Varying a nanobody against a bacterial SnoaL-like protein

The target is a bacterial SnoaL-like domain-containing protein: MTIRLPDAIAAYFAADKNGDEQALCECFTQDAVVVDEGNTYTGKSAIRNWMAHASKQYSYTVEPFAISDVGGRTVVTSHLVGDFPGSPLNLRYAFVLRKGKIAELEIAP

The starting nanobody, numbered sequentially along its chain, is: QLQLVESGGGLVQAGGSMRLSCAASRNINRIYVGWHRQAPGKQRELVAKIFFGVKTYADSVKGRFTISRDNTKNTVYLQMNSLKVEDTAVYYCAAEESKDGPPYWGQGTQVTVSS

Every structure and every change in binding described here is a computational prediction, and none has been checked by experiment.

Is binding lost with Asn29→Asp in the nanobody's CDR1 loop? Yes, predicted binding declines sharply against the starting design. Asn29 hydrogen-bonds to the target's Asp36, Glu37 and His53, whereas the variant cannot be placed reliably. Aspartate probably suffers because it brings a negative charge beside two acidic residues and lacks the amide that donates hydrogen bonds.

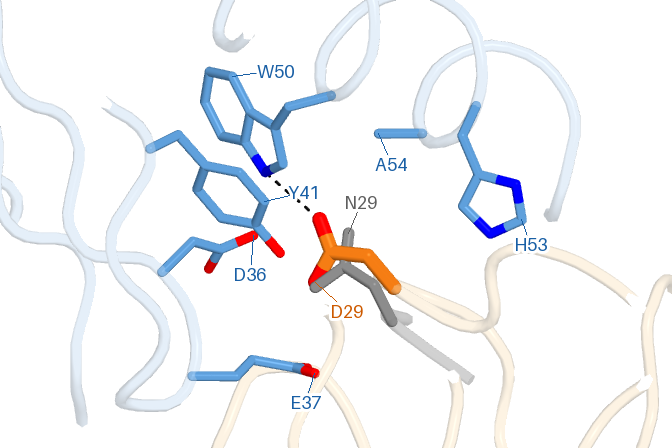
Asn29→Asp, with the old side chain in gray, the new one in orange, and target residues including Asp36, Glu37 and His53 in blue. Each close-up shows one of several predicted models, with close polar atoms joined by dashes; the description keeps to bonds found in a majority of the models.

What is the effect of Ser98→Gly in CDR3? It is neutral: predicted binding is essentially unaltered, and the starting design remains the current lead. Serine and glycine both only graze the target's Gln57 and Tyr58, so the hydroxyl seems to contribute little.

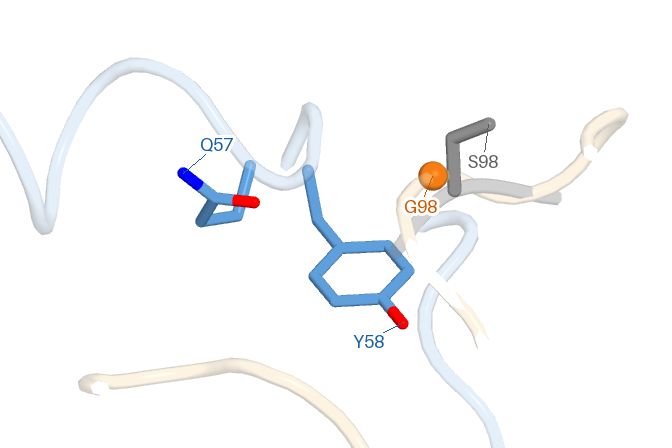
Ser98→Gly beside the target's Gln57 and Tyr58.

What does Arg30→Leu/Gly53→Thr do to the interaction? It is predicted to loosen it greatly. The binder's Arg30 forms a salt bridge with the target's Asp36 and hydrogen bonds with Glu37 and Tyr60, while Gly53 in CDR2 skims the target's Glu37 and Pro109. No dependable bound arrangement emerges for the variant. Lost polar contacts at position 30 or crowding at position 53 could be responsible.

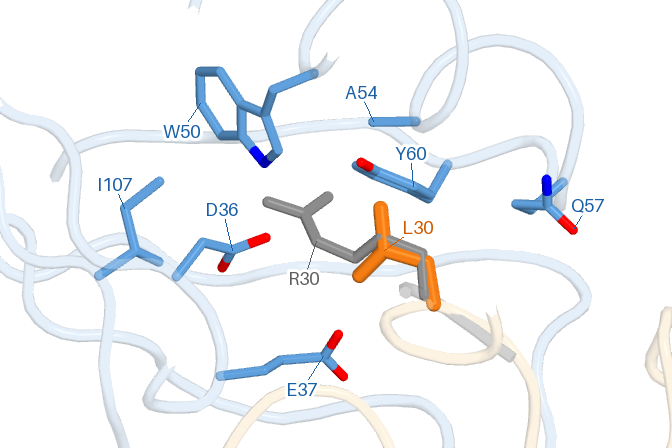
Arg30→Leu laid onto the earlier design's pose, near the target's Asp36, Glu37 and Tyr60.

Is Arg30→Trp/Tyr32→Val an upgrade over the current lead? No, it is a predicted downgrade. Tryptophan cannot reproduce arginine's charge pairing with the target's Asp36, and valine replaces a ring that rests on the target's Pro85. The new contacts are uncertain, and the trial cannot separate the two substitutions.

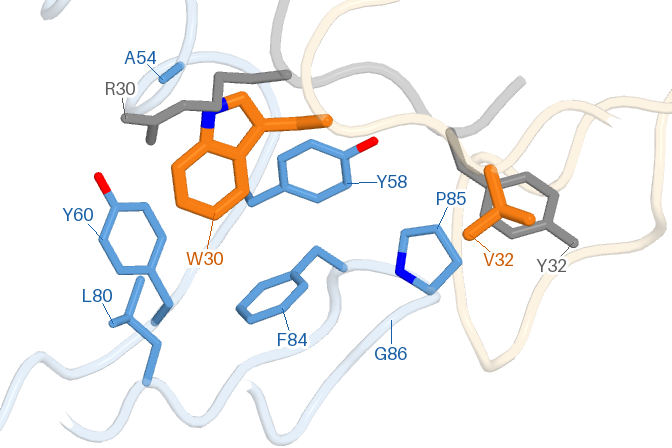
Arg30→Trp/Tyr32→Val with target residues including Tyr58, Tyr60, Phe84 and Pro85.

What does Asn29→Gly/Lys99→Tyr do to affinity? It reduces predicted affinity steeply, leaving no trustworthy model of the complex. Glycine removes the amide that bonds to the target's Asp36 and Glu37, and tyrosine replaces a lysine lying against the target's Asp83. Each takes a suitable partner away from an acidic patch, so either could account for the drop.

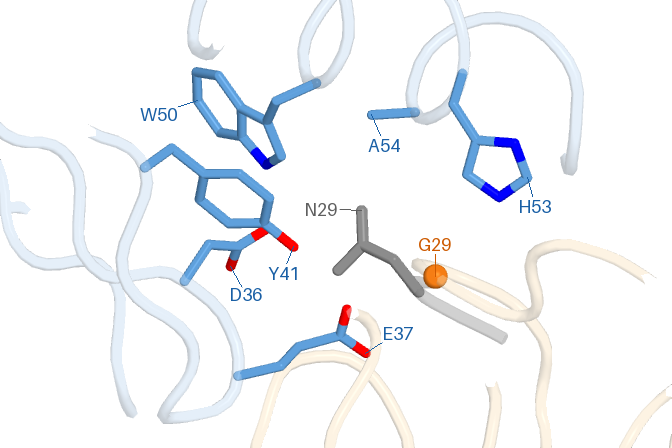
Asn29→Gly near the target's Asp36, Glu37 and His53.

Would you expect Gly53→Ala/Ser98→Asp to destabilise the complex? Yes, the complex is predicted to be much less stable. The binder's Gly53 has only faint contact with the target's Glu37 and Pro109, as does its Ser98 with the target's Gln57 and Tyr58. These contacts do not explain so large a loss, and the variant's placement is unresolved. Perhaps CDR2 needs a backbone shape that glycine adopts most easily.

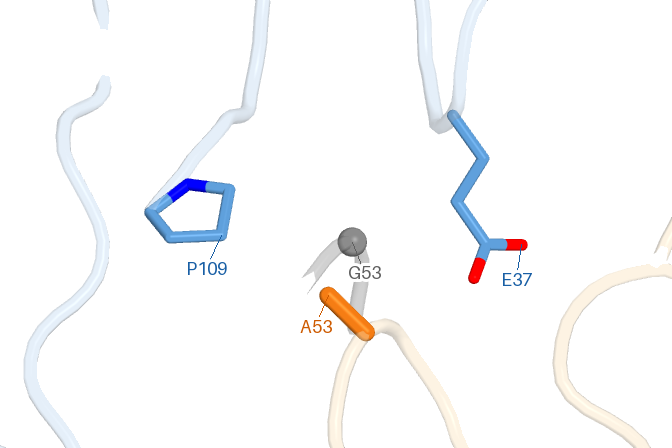
Gly53→Ala beside the target's Glu37 and Pro109.

Is binding lost with Ser98→Gln? Yes, computed binding declines, and the model no longer settles on a clear fit. Serine sits at the fringe of the target's Gln57 and Tyr58. Since glycine is tolerated here and glutamine is not, the position may simply prefer a small residue.

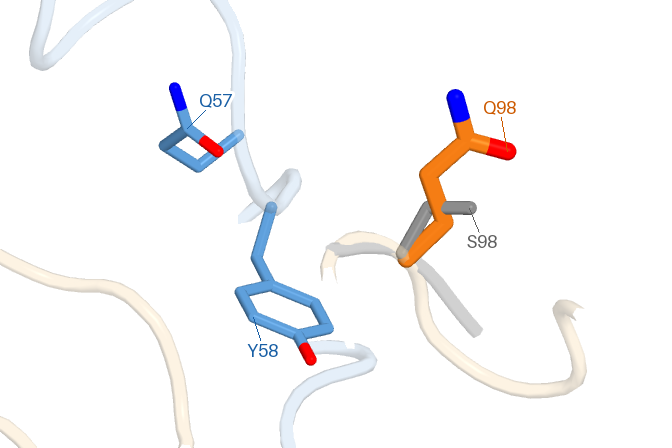
Ser98→Gln superimposed on the earlier design's pose, beside the target's Gln57 and Tyr58.

How does Ile31→Tyr/Glu97→Tyr affect binding? Very unfavourably: predicted binding suffers badly. The binder's Ile31 brushes the target's Gln57, and its Glu97 brushes both Gln57 and Tyr58. Two aromatic rings might crowd this stretch of the target, although without a reliable structure that remains a guess.

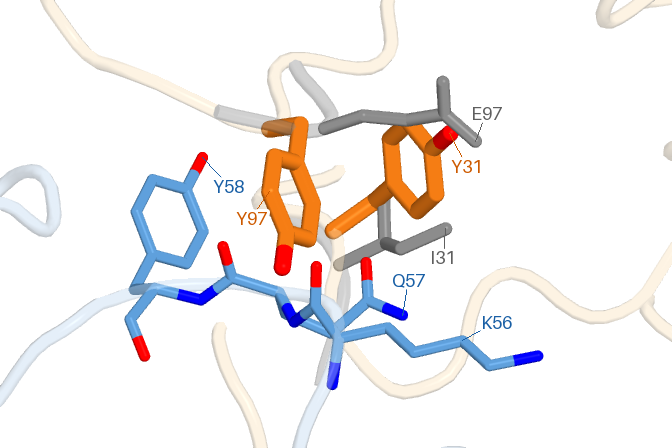
Ile31→Tyr/Glu97→Tyr laid onto the earlier design's pose, with the target's Lys56, Gln57 and Tyr58.

What does Asn29→Gly/Tyr32→Glu do to the interaction? It loosens the modelled interaction severely, and no convincing complex forms. The Asn29 side chain again disappears from beside the target's Asp36 and Glu37, while a carboxylate replaces the ring lying on the target's nonpolar Pro85. Both are plausible costs, and the repeated losses with substitutions at position 29 suggest that asparagine matters.

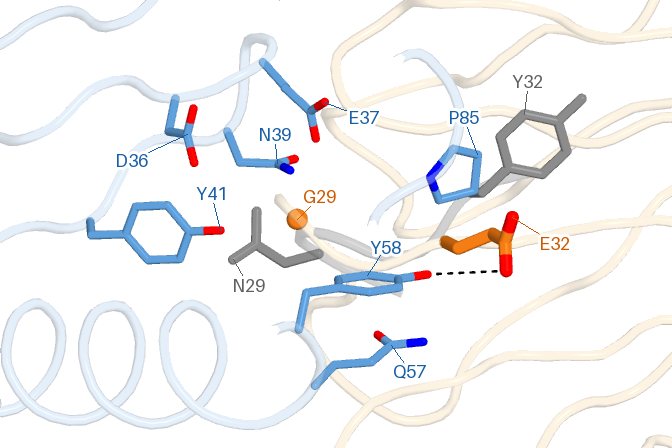
Asn29→Gly/Tyr32→Glu with target residues including Asp36, Glu37, Tyr58 and Pro85.

Is Ile31→His/Glu97→Leu a step up from the current lead? No, it is predicted to be a step down. Both original residues make only glancing contact around the target's Gln57, and the variant's binding geometry is uncertain. The contacts offer no clear explanation, and neither substitution can be blamed alone.

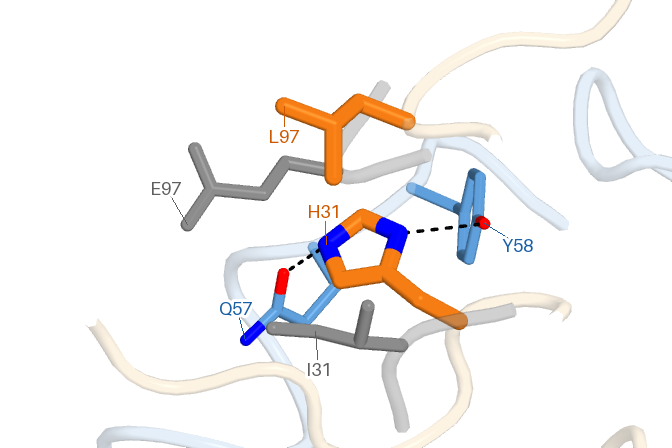
Ile31→His/Glu97→Leu beside the target's Gln57 and Tyr58.

What happens to affinity with Arg30→Thr? Predicted affinity falls a long way, and the nanobody has no well-defined position on the target. Threonine is uncharged and probably too short to match arginine, which reaches the target's Asp36 and Tyr60 while lying along Ala54 and Gln57. As a lone substitution, it shows that position 30 is sensitive in the starting design.

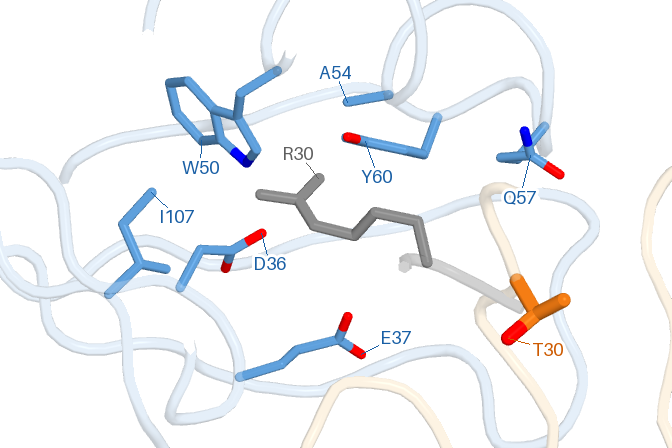
Arg30→Thr superimposed on the earlier design's pose, near the target's Asp36, Glu37, Gln57 and Tyr60.

Would you expect Val54→Leu/Glu97→Leu to destabilise the complex? No, the complex is predicted to be far more stable, and this variant becomes the current lead. The binder's Leu54 rests on the target's Pro109, as valine did. Its Leu97 presses against the target's Gln57 and makes a backbone hydrogen bond there, where glutamate hardly made contact.

The surrounding interface also shifts. The binder's Arg26 and Tyr32 gain hydrogen bonds to the target's Gln57 and Tyr58 respectively, and its Arg30 settles against the target's Glu37. Meanwhile, Asn29 gives up its bonds to the target's Asp36, Glu37 and His53. The gain may come from this broader reseating. Neither leucine earns sole credit, particularly as Glu97→Leu fares worse alongside Ile31→His.

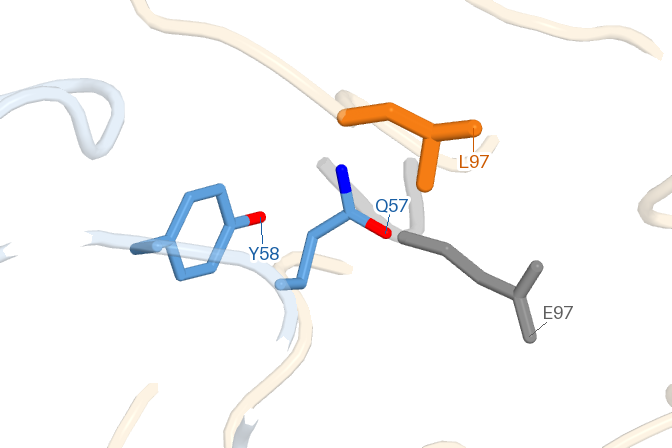
Glu97→Leu beside the target's Gln57 and Tyr58.

Is binding lost with Asn29→Gly/Lys99→Pro? Yes, predicted binding declines heavily, with no credible bound structure. In the current lead, Asn29 leans on the target's His53, and Lys99 lies against the target's Asp83 with a hydrogen bond between their backbones. Proline lacks a backbone NH and restricts loop shape, so it could disrupt that pairing, while glycine may make CDR1 too flexible.

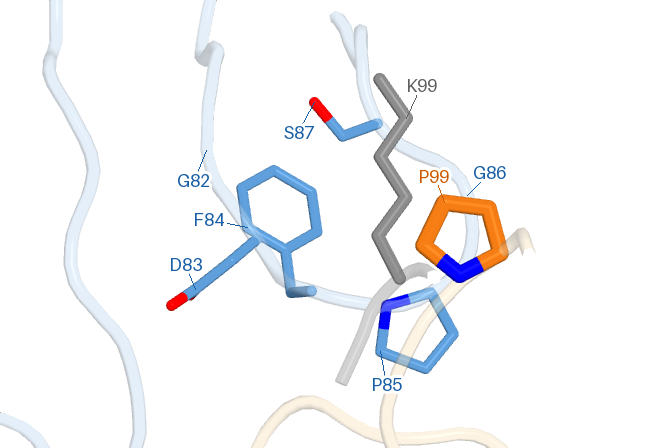
Lys99→Pro beside the target loop from Gly82 to Ser87.

What is the effect of Asn27→His/Tyr32→Ala? It is favourable: predicted binding improves, and both substitutions join the current lead. His27 sits against the target's His53, as asparagine did. Ala32 keeps the backbone hydrogen bond to the target's Tyr58 but loses the ring's contact with Pro85, so a large residue appears unnecessary there. Histidine may offer His53 a broader surface, though the contacts do not reveal which substitution helps.

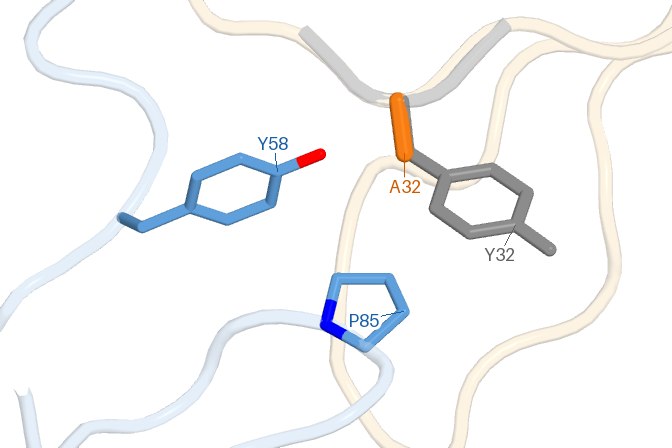
Tyr32→Ala with the target's Tyr58 and Pro85.

What does Arg30→Ser/Leu54→Val do to the interaction? Nothing notable: the predicted interaction holds, and the current lead keeps Arg30 and Leu54. Serine loses the links to the target's Asp36 and Tyr60, but retains the backbone hydrogen bond to Glu37 and adds another bond to that residue. Val54 touches the target's Leu89 as well as Pro109, and nearby contacts rearrange. These gains may offset the losses, so the salt bridge is apparently dispensable in this setting.

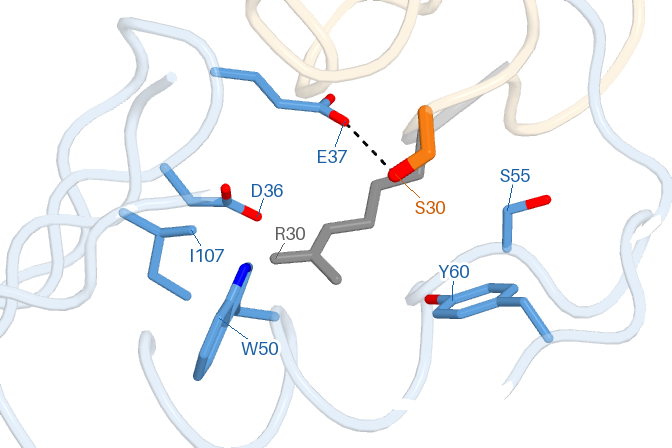
Arg30→Ser near the target's Asp36, Glu37, Ser55 and Tyr60.

Is Phe51→Ile in CDR2 an upgrade over the current lead? Yes, it is a predicted upgrade, and it is carried forward. Phe51 contacts the target's Tyr58, Phe84 and Leu89, whereas isoleucine keeps only Phe84. However, the binder's neighbouring Phe52 regains a contact with Phe84 that it has in the starting design. A smaller hydrophobic residue may let that ring seat better, outweighing its own lost contacts.

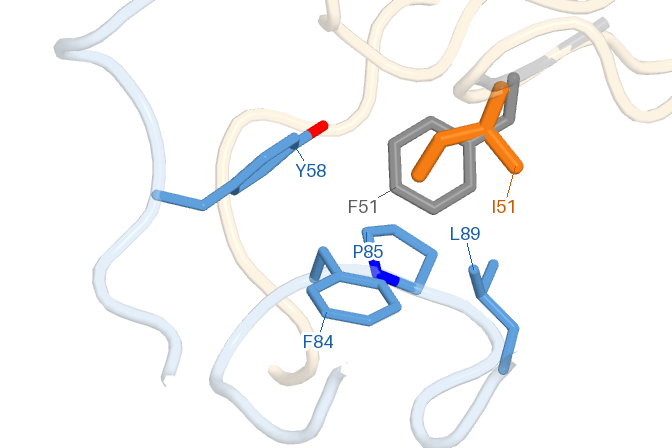
Phe51→Ile with the target's Tyr58, Phe84, Pro85 and Leu89.

What does Glu96→Leu do to affinity? It leaves predicted affinity about where it is, and the current lead retains glutamate. Both residues make a backbone hydrogen bond to the target's Tyr58 and lie against Pro85. Neither contact seems to need a negative charge.

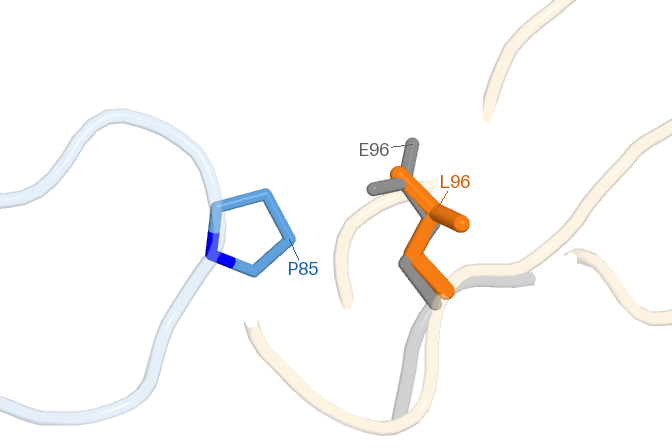
Glu96→Leu beside the target's Pro85.

Would you expect Phe52→Ile/Lys99→Tyr to destabilise the complex? Yes, the prediction is a large loss of stability, with no reliable placement. The binder's Phe52 nestles among the target's Tyr60, Leu80, Phe84, Leu89 and Leu91, a hydrophobic cluster that isoleucine may fill poorly. Tyrosine could also disturb the fit of position 99 against the target's Asp83 and Phe84, so the loss cannot be assigned to position 52 alone.

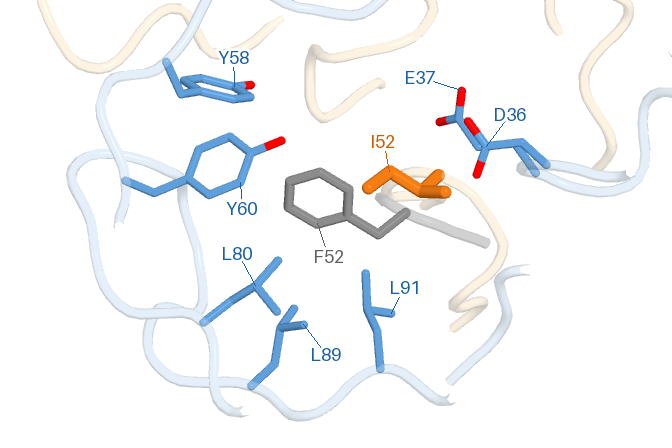
Phe52→Ile laid onto the earlier design's pose, among target residues including Tyr60, Leu80, Leu89 and Leu91.

The best design of the series carries Asn27→His/Tyr32→Ala/Phe51→Ile/Val54→Leu/Glu97→Leu. It is predicted to bind far better than the start, and its interface is modelled with confidence.

Its sequence is: QLQLVESGGGLVQAGGSMRLSCAASRHINRIAVGWHRQAPGKQRELVAKIIFGLKTYADSVKGRFTISRDNTKNTVYLQMNSLKVEDTAVYYCAAELSKDGPPYWGQGTQVTVSS

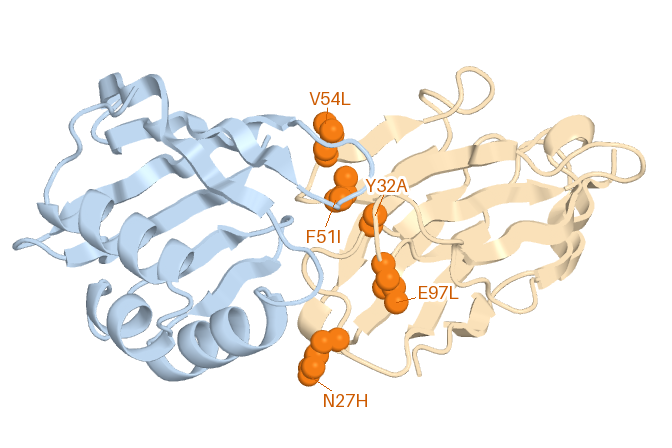
The whole final complex, with the target in pale blue, the binder in pale orange and the side chains that differ from the start as orange spheres.

Against this target, the predictions favour a binder that covers the hydrophobic cluster and offers polar partners to the acidic residues nearby. In CDR2, that means an aromatic Phe52 for the cluster, a smaller aliphatic Ile51 against the target's Phe84, and a nonpolar residue at position 54 against its Pro109. The binder's Arg30 serves the target's Asp36, Glu37 and Tyr60, although serine can stand in within one later variant. Framework residues Arg69 and Asn71 add polar bonds to the target's Glu37 and Asn39.

Around this core, the binder's His27 and Asn29 meet the target's His53, and its Ile31 meets Gln57. A small Ala32 and either glutamate or leucine at position 96 engage the target's Tyr58 and Pro85, while Lys99 pairs with the target's backbone at Asp83. Leu97 is favoured together with Leu54, though it is not among the main contacts in the final model.

The predictions argue against aspartate at binder position 29, threonine at 30 and glutamine at 98, each unfavourable alone. Paired substitutions give more tentative warnings against glycine at 29, large hydrophobic residues at 30, rings at 31, and replacing Phe52, Gly53 or Lys99. Overall, they favour keeping Phe52 and the polar contacts in place, with compact side chains at positions 32, 51 and 98.